# An antibody Fv against a bacterial DUF2442 domain-containing protein

Target sequence: MVNVISAEPFGDYRLRIQLSDGRKGLFDVSPYLDKGIFHELREPNYFRRVTVAFGGVAWPHEQDFSVSVLYVIRQDKRRRK

Starting Fv, numbered sequentially along each chain: VH: QVQLVQSGAEVKKPGSSVKVSCKASGGNFNQGIYSWVRQAPGQGLEWMGSIIPEFDEINYAQKFQGRVTITADESTSTAYMELSSLRSEDTAVYYCARQDGDYIIHWGQGTLVTVSS VL: DIQMTQSPSSVSASVGDRVTITCRASQGIFASLNWYQQKPGKAPKLLIYAASSLASGVPSRFSGSGSGTDFTLTISSLQPEDFATYYCQQGRSGTTFGQGTKVEIK

The two are predicted to dock like this:
Amino acid sequence: MVNVISAEPFGDYRLRIQLSDGRKGLFDVSPYLDKGIFHELREPNYFRRVTVAFGGVAWPHEQDFSVSVLYVIRQDKRRRK
Amino acid sequence: QVQLVQSGAEVKKPGSSVKVSCKASGGNFNQGIYSWVRQAPGQGLEWMGSIIPEFDEINYAQKFQGRVTITADESTSTAYMELSSLRSEDTAVYYCARQDGDYIIHWGQGTLVTVSS
Amino acid sequence: DIQMTQSPSSVSASVGDRVTITCRASQGIFASLNWYQQKPGKAPKLLIYAASSLASGVPSRFSGSGSGTDFTLTISSLQPEDFATYYCQQGRSGTTFGQGTKVEIK
Repeated sequence: MVNVISAEPFGDYRLRIQLSDGRKGLFDVSPYLDKGIFHELREPNYFRRVTVAFGGVAWPHEQDFSVSVLYVIRQDKRRRK
Repeated sequence: QVQLVQSGAEVKKPGSSVKVSCKASGGNFNQGIYSWVRQAPGQGLEWMGSIIPEFDEINYAQKFQGRVTITADESTSTAYMELSSLRSEDTAVYYCARQDGDYIIHWGQGTLVTVSS
Repeated sequence: DIQMTQSPSSVSASVGDRVTITCRASQGIFASLNWYQQKPGKAPKLLIYAASSLASGVPSRFSGSGSGTDFTLTISSLQPEDFATYYCQQGRSGTTFGQGTKVEIK
């Protein structure tokens, strides 16, 4: 089972994600910023409050992305498979 | 604490190229975002482009697309910016900088590049 | 590319004056706007990030406000060491600087 083990802001409304299997990638949140409760993520100081939760990522006011988000992350050059 | 040390000043002829280096220390080089920003004498700051070495993601300002090449060498913790087809208008101080997310807190000392015939 | 327009281009002020500098983005950038101070011969220094958050070690007389397209940097009581050029920079999509505002002591 693959889970998110770290997530941190990385510019341009992106997250640097590390997975339990050693993969690393960038996830772009910007397509979601116009959708419902995700509007709040536009605020950079709030965006920074992302944490790992239940194998994915979450913010304090219940915005979240499941591990299925991982299907679209851009992997680092050392782990491109 | 991150420190950025750039290569020394250069004098170039029009039509030639220049490659400026930026050696990083005090952090994880591969996980950084490195930008190049220039400043012509008496002028403002002008972003040229950036690289994310971990993902080999390179972005160029539209003005410099086709003339600038930004690279990184993980083994030496060094970023590079090469500007080709130099003109007198390219005379400037060239800064490398490291971002913390969407803002810059670490700047190199700057490299003066003078283009004169 | 997102264009950043600063106003004024320069301001002449006395120690103790309140100085206000504005920055306008050509399209919405939420609160992804940063302010830098640059003194002659030196690299820029971060003052404000995320429109209103004070960078570490920056005096409280500096403040930032705004969201969307219109932003303001305020120096509540100008000091001799605040004589410098100030730049805004958008961080929503890539990086773009304003043209700068020179603050001169009268």

All structures and binding changes described here were computational predictions, and none was confirmed by measurement.

## The target's Phe10 and the adjoining loop

In trial 1, VH I33T was predicted to leave the complex forming about as readily as before. VH Ile33, in CDR-H1, had rested against Phe10 on a target strand, whereas threonine only grazed the ring. Threonine is smaller but shares isoleucine's β-branched shape, which may explain the tolerance. The parent sequence was kept.

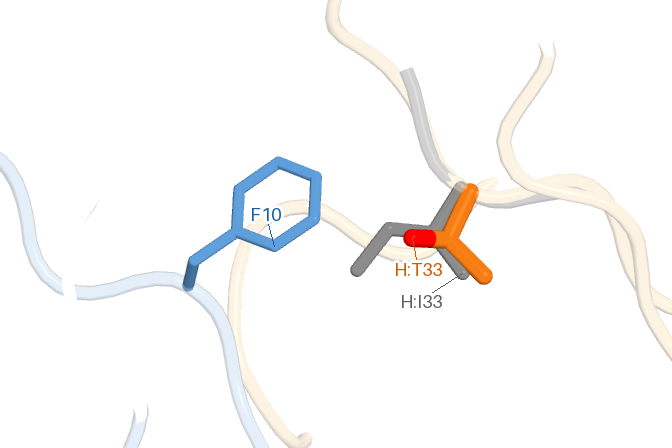
VH I33T beside target Phe10, with the old side chain gray, the new one orange and target residues blue. Dashes in these pictures mark polar contacts in a single prediction; some don't hold up in repeat predictions, and the text doesn't count them.

In trial 2, VH Y103K with VL I29V and R92L improved predicted recognition, and all three were carried forward. In CDR-L3, VL Leu92 settled against target Tyr13, which arginine had only brushed, and VL Val29 came just within reach of it. VH Lys103 made no lasting contact. VL Ser32 moved its hydrogen bond from target Tyr13 to Asp12, while the VL Ala31 backbone bonded to Tyr13. A better fit around this loop plausibly helped, though no mutation was tested alone.

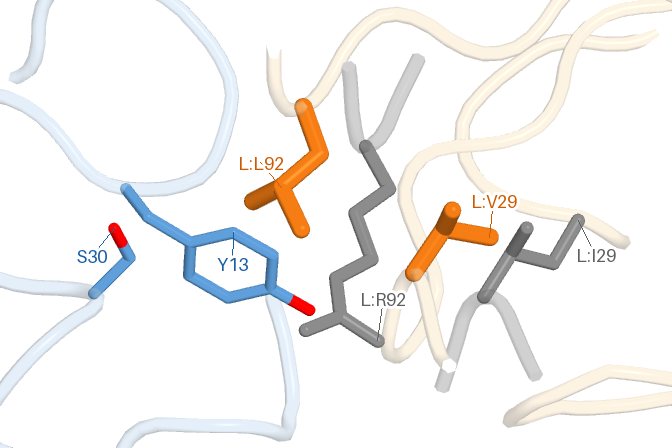
VL R92L and I29V with target Tyr13 and Ser30.

In trial 3, VH D102E with VL S32N and L92V sharply reduced predicted binding and was discarded. In CDR-H3, the longer VH Glu102 formed a salt bridge with target Arg48 but gave up aspartate's contacts with target Gly11 and Asp12. VL Asn32 still bonded to Asp12, while the shorter VL Val92 no longer reached Tyr13. The new ion pair apparently could not offset the losses along the loop.

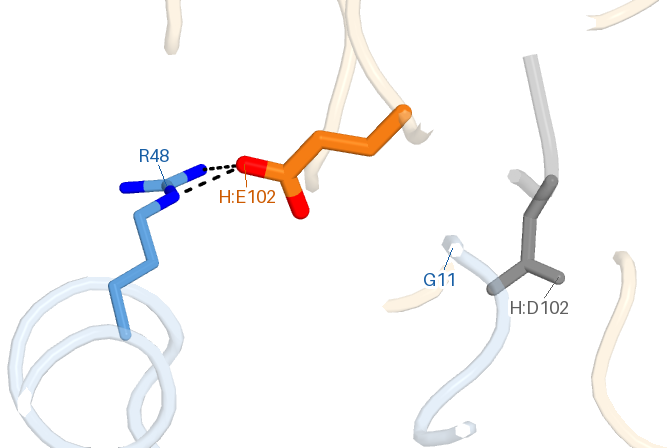
VH D102E with target Gly11 and Arg48, the old binder laid onto the new pose.

In trial 4, with VH Q99K and VL G91S and T95S, predicted affinity rose, and this variant became the parent sequence. None of the replaced residues had held a steady contact. Now VH Lys99 formed a salt bridge with target Asp12 and VL Ser91 hydrogen-bonded to it, while VL Ser95 stayed uninvolved. VH Asp102 also paired with target Arg48. Supplying the Asp12 carboxylate with a positive charge and another hydrogen-bond donor likely contributed.

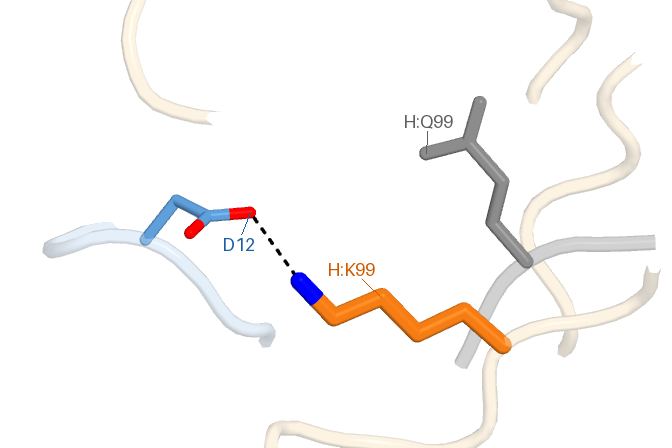
VH Q99K with target Asp12.

## CDR-H2 and the light-chain loops

In trial 5, for VH I52D with VL F30W and L92N, the predicted strength of binding shrank greatly, and the parent sequence stood. VH Ile52 had lain against target Phe10, VL Phe30 against target Tyr13, Leu33 and Arg42, and VL Leu92 at the edge of the interface. The variant could not be placed reliably, so its contacts were unknown. A charge beside Phe10, a larger ring or the lost leucine could each have been costly.

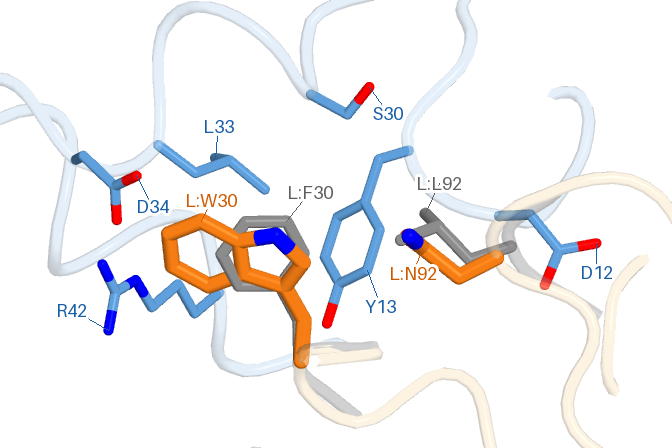
VL F30W and L92N laid onto the earlier design's pose, near target Asp12, Tyr13, Ser30, Leu33, Asp34 and Arg42.

Trial 6 evaluated VH I33L and E57F with VL L92A, and the result, modelled as a far looser binder, was rejected. In CDR-H2, VH Phe57 lay against target Leu26 and Arg74 but could not reproduce glutamate's salt bridge to Arg14. VH Leu33 left target Phe10, and VL Ala92 lost leucine's light contacts. The new nonpolar contact seemingly did not repay these losses.

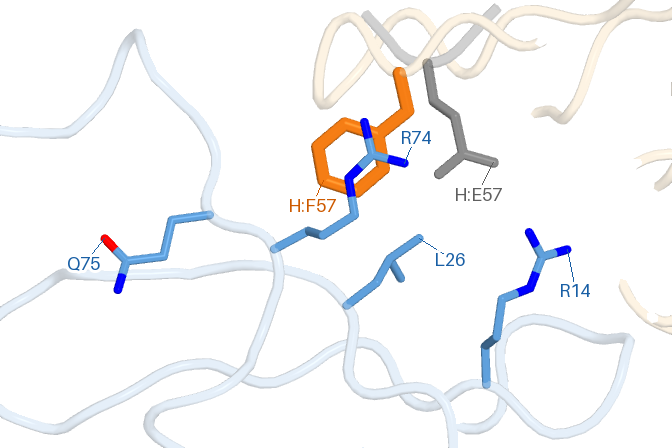
VH E57F with target Arg14, Leu26, Arg74 and Gln75.

In trial 7, VH F55Y with VL F30V and S91H was expected to make the complex form less readily, so none was kept. VH Tyr55 retained phenylalanine's contacts with target Gly25 and Leu26, exchanged Lys24 for Phe10, and hydrogen-bonded to Arg16. VL Val30 kept the same partners, and VL His91 still bonded to target Asp12. With so much preserved, the contacts did not explain the decline.

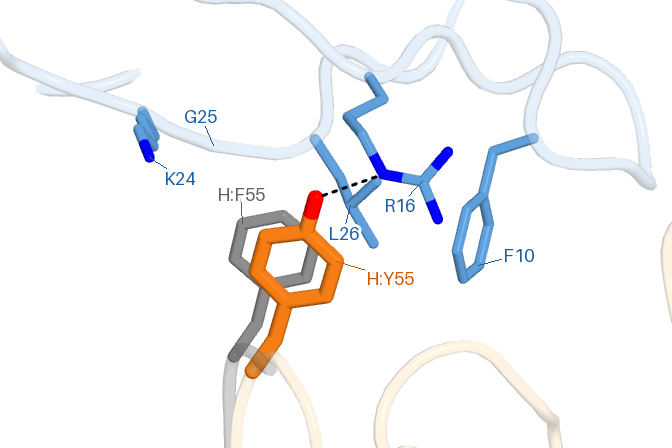
VH F55Y with target Phe10, Arg16, Lys24, Gly25 and Leu26.

In trial 8, VH E57K and K103Y with VL S91P gave far poorer predicted recognition and were dropped. Restoring VH Tyr103 removed a like charge near target Arg48 and added a hydrogen bond to the target's Asp12 backbone. However, VH Lys57 lost the bridge to target Arg14, VH Asp102 lost Arg48, and VL Pro91, lacking a donor, could only lean on Asp12. These broken polar pairings probably outweighed the gains.

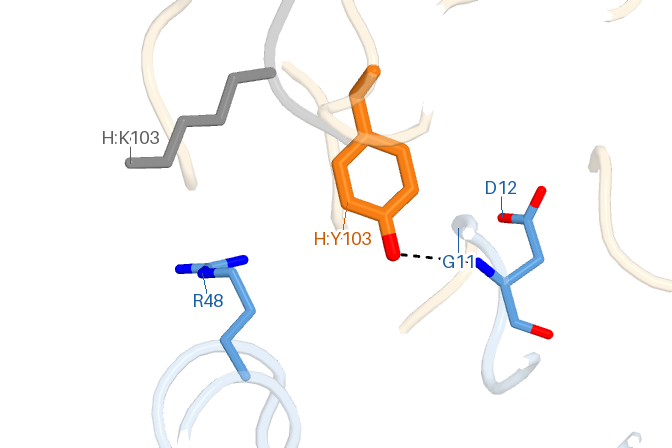
VH K103Y with target Gly11, Asp12 and Arg48.

In trial 9, VH E57S and K99S with VL F30N greatly reduced modelled binding, leaving the parent sequence in place. The serines removed the salt bridges to target Arg14 and Asp12, although VH Ser57 hydrogen-bonded to Arg74. In CDR-L1, VL Asn30 kept target Tyr13 but lost Leu33 and Arg42. Small polar side chains seemed poor substitutes for two charges and a broad ring.

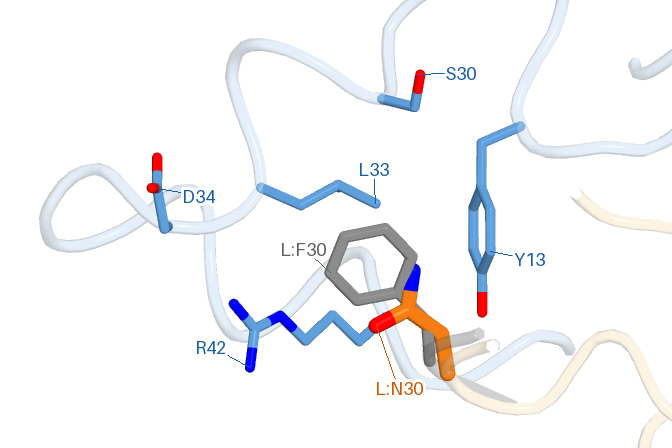
VL F30N with target Tyr13, Ser30, Leu33, Asp34 and Arg42.

## CDR-H1, CDR-H3 and the neighboring loops

In trial 10, with VH G32A alone, predicted affinity rose, and the mutation joined the parent sequence. Glycine had made no steady contact, while alanine's methyl group just reached target Phe10. That slight touch may have helped, as may the reduced flexibility of CDR-H1 after losing a glycine.

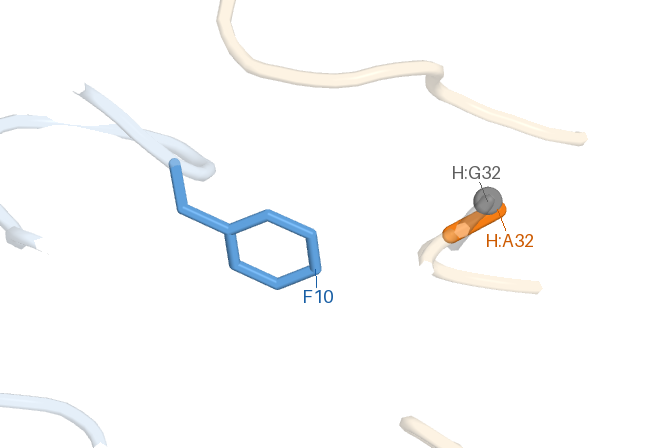
VH G32A with target Phe10.

In trial 11, for VH F55W with VL F30M and L92N, computed binding strength shrank steeply, and the variant was set aside. VH Phe55 had covered target Lys24, Gly25, Leu26 and Asp76, and VL Phe30 the patch around target Tyr13. Both rings were replaced, along with the peripheral VL Leu92, and no trustworthy arrangement emerged to explain the loss. Trial 5 had shared VL L92N, but neither trial isolated it.

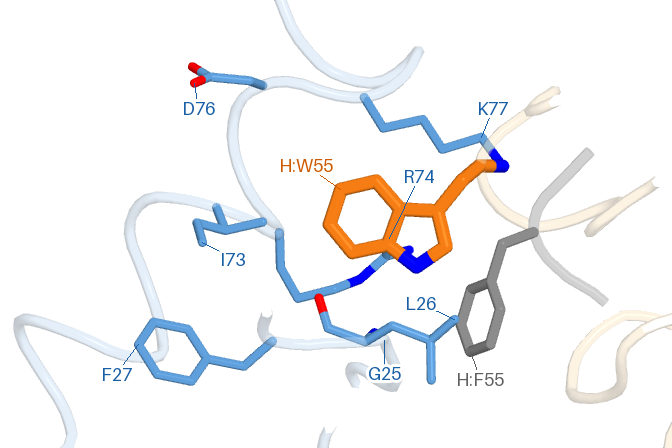
VH F55W with target Gly25, Leu26, Phe27, Ile73, Arg74, Asp76 and Lys77.

Trial 12 tested VH G101D, which gave a looser predicted binder and was not retained. VH Gly101 had formed a backbone-to-backbone hydrogen bond with target Gly11. Aspartate held no stable contact, and neighboring VH Asp102 came away from target Pro9. This close approach of two backbones may have left little room for a side chain.

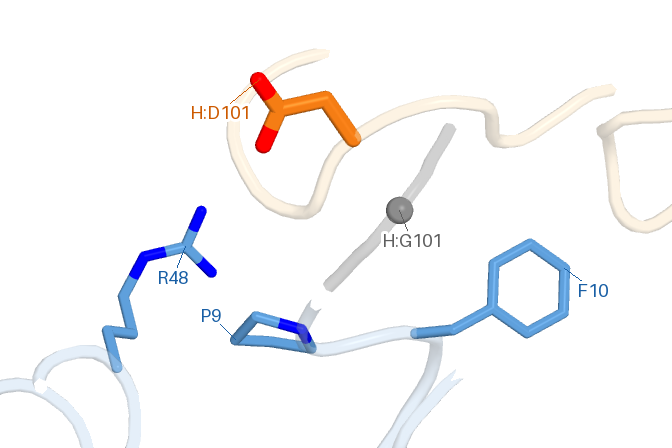
VH G101D with target Pro9, Phe10 and Arg48.

In trial 13, VH Q31R and K99E with VL L92R were predicted to make the complex form less readily, and the parent sequence remained. VH Arg31 gained a salt bridge to target Glu8 but, in keeping glutamine's contact with Arg16, brought two positive charges together. VH Glu99 lost target Asp12, which VH Lys103 took up instead, and VL Arg92 only skimmed it. The backbone bond to target Gly11 also disappeared. The new ion pairs apparently did not make up for the disruption.

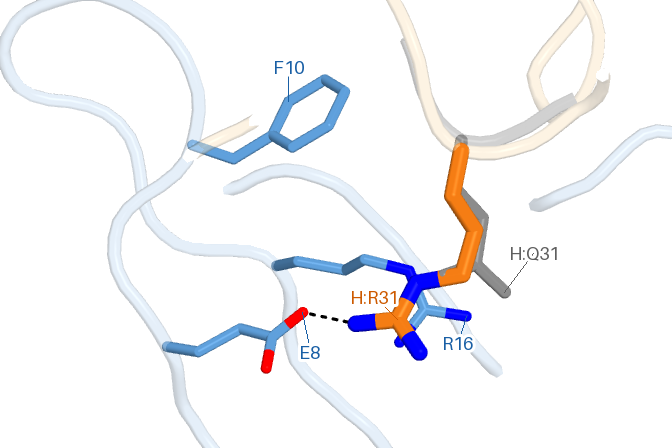
VH Q31R with target Glu8, Phe10 and Arg16.

In trial 14, VH I33M made predicted recognition poorer and was discarded. Like leucine earlier, methionine left target Phe10 and only grazed Arg14. CDR-H3 also lost its hold on target Gly11 and Pro9. Since threonine had been tolerated, β-branching may have mattered more here than hydrophobicity alone.

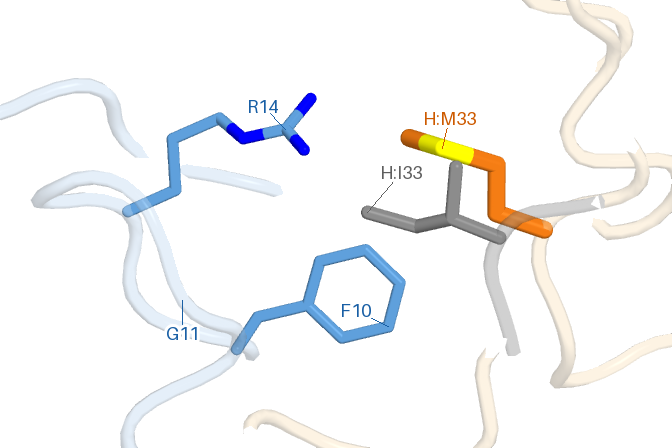
VH I33M with target Phe10, Gly11 and Arg14.

In trial 15, VH I52Y and G101A with VL S32N greatly reduced expected binding and were rejected. VH Tyr52 kept target Phe10 and added Leu26. VH Ala101 met target Glu8 and Phe10 but, like aspartate before it, lost the Gly11 bond. VL Asn32 bonded to target Tyr13 instead of Asp12, and the salt bridges from VH Lys99 and Asp102 vanished. Extra packing seemingly came at the expense of the polar network.

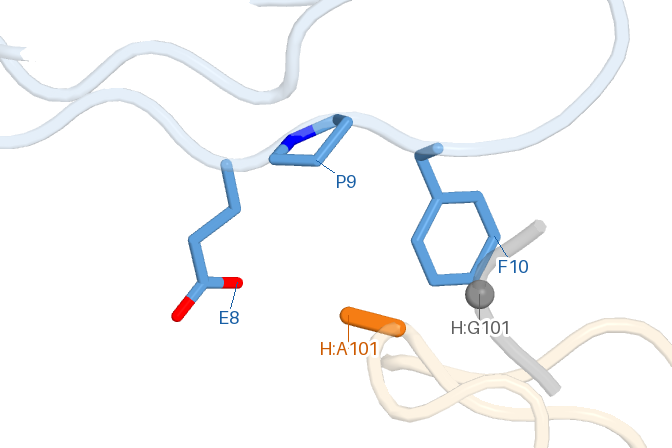
VH G101A with target Glu8, Pro9 and Phe10.

## What the target wants from a binder

The best design came from trial 10 and carried VH G32A, Q99K and Y103K with VL I29V, G91S, R92L and T95S. It was predicted to bind far better than the starting Fv, with a confidently modelled interface.

Final sequence: VH: QVQLVQSGAEVKKPGSSVKVSCKASGGNFNQAIYSWVRQAPGQGLEWMGSIIPEFDEINYAQKFQGRVTITADESTSTAYMELSSLRSEDTAVYYCARKDGDKIIHWGQGTLVTVSS VL: DIQMTQSPSSVSASVGDRVTITCRASQGVFASLNWYQQKPGKAPKLLIYAASSLASGVPSRFSGSGSGTDFTLTISSLQPEDFATYYCQQSLSGSTFGQGTKVEIK

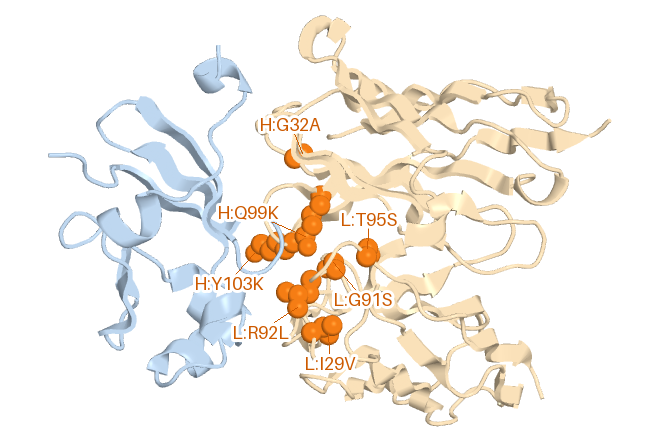
The final complex, with the target pale blue, the binder pale orange and side chains that differ from the start as orange spheres.

The predictions favored surrounding target Asp12 with a positive charge at VH 99 and serine hydroxyls at VL 32 and 91, with VH Gly101 bonding to the adjacent target Gly11. Around target Phe10 they favored compact side chains: alanine at VH 32, a β-branched residue at VH 33 and isoleucine at VH 52.

The best model also met the target's arginines with acids: VH Glu54 with Arg16, VH Glu57 with Arg14 and Arg74, and VH Asp102 with Arg48. VH Phe55 covered the target's Lys24–Leu26 strand, while VL Phe30 sat against target Tyr13, Leu33 and Arg42.

The predictions disfavored methionine at VH 33 and aspartate at VH 101, each tested alone. With less certainty, because other mutations came along, they argued against replacing either phenylalanine, losing VL Leu92, or removing or reversing the charge at VH 57 or 99.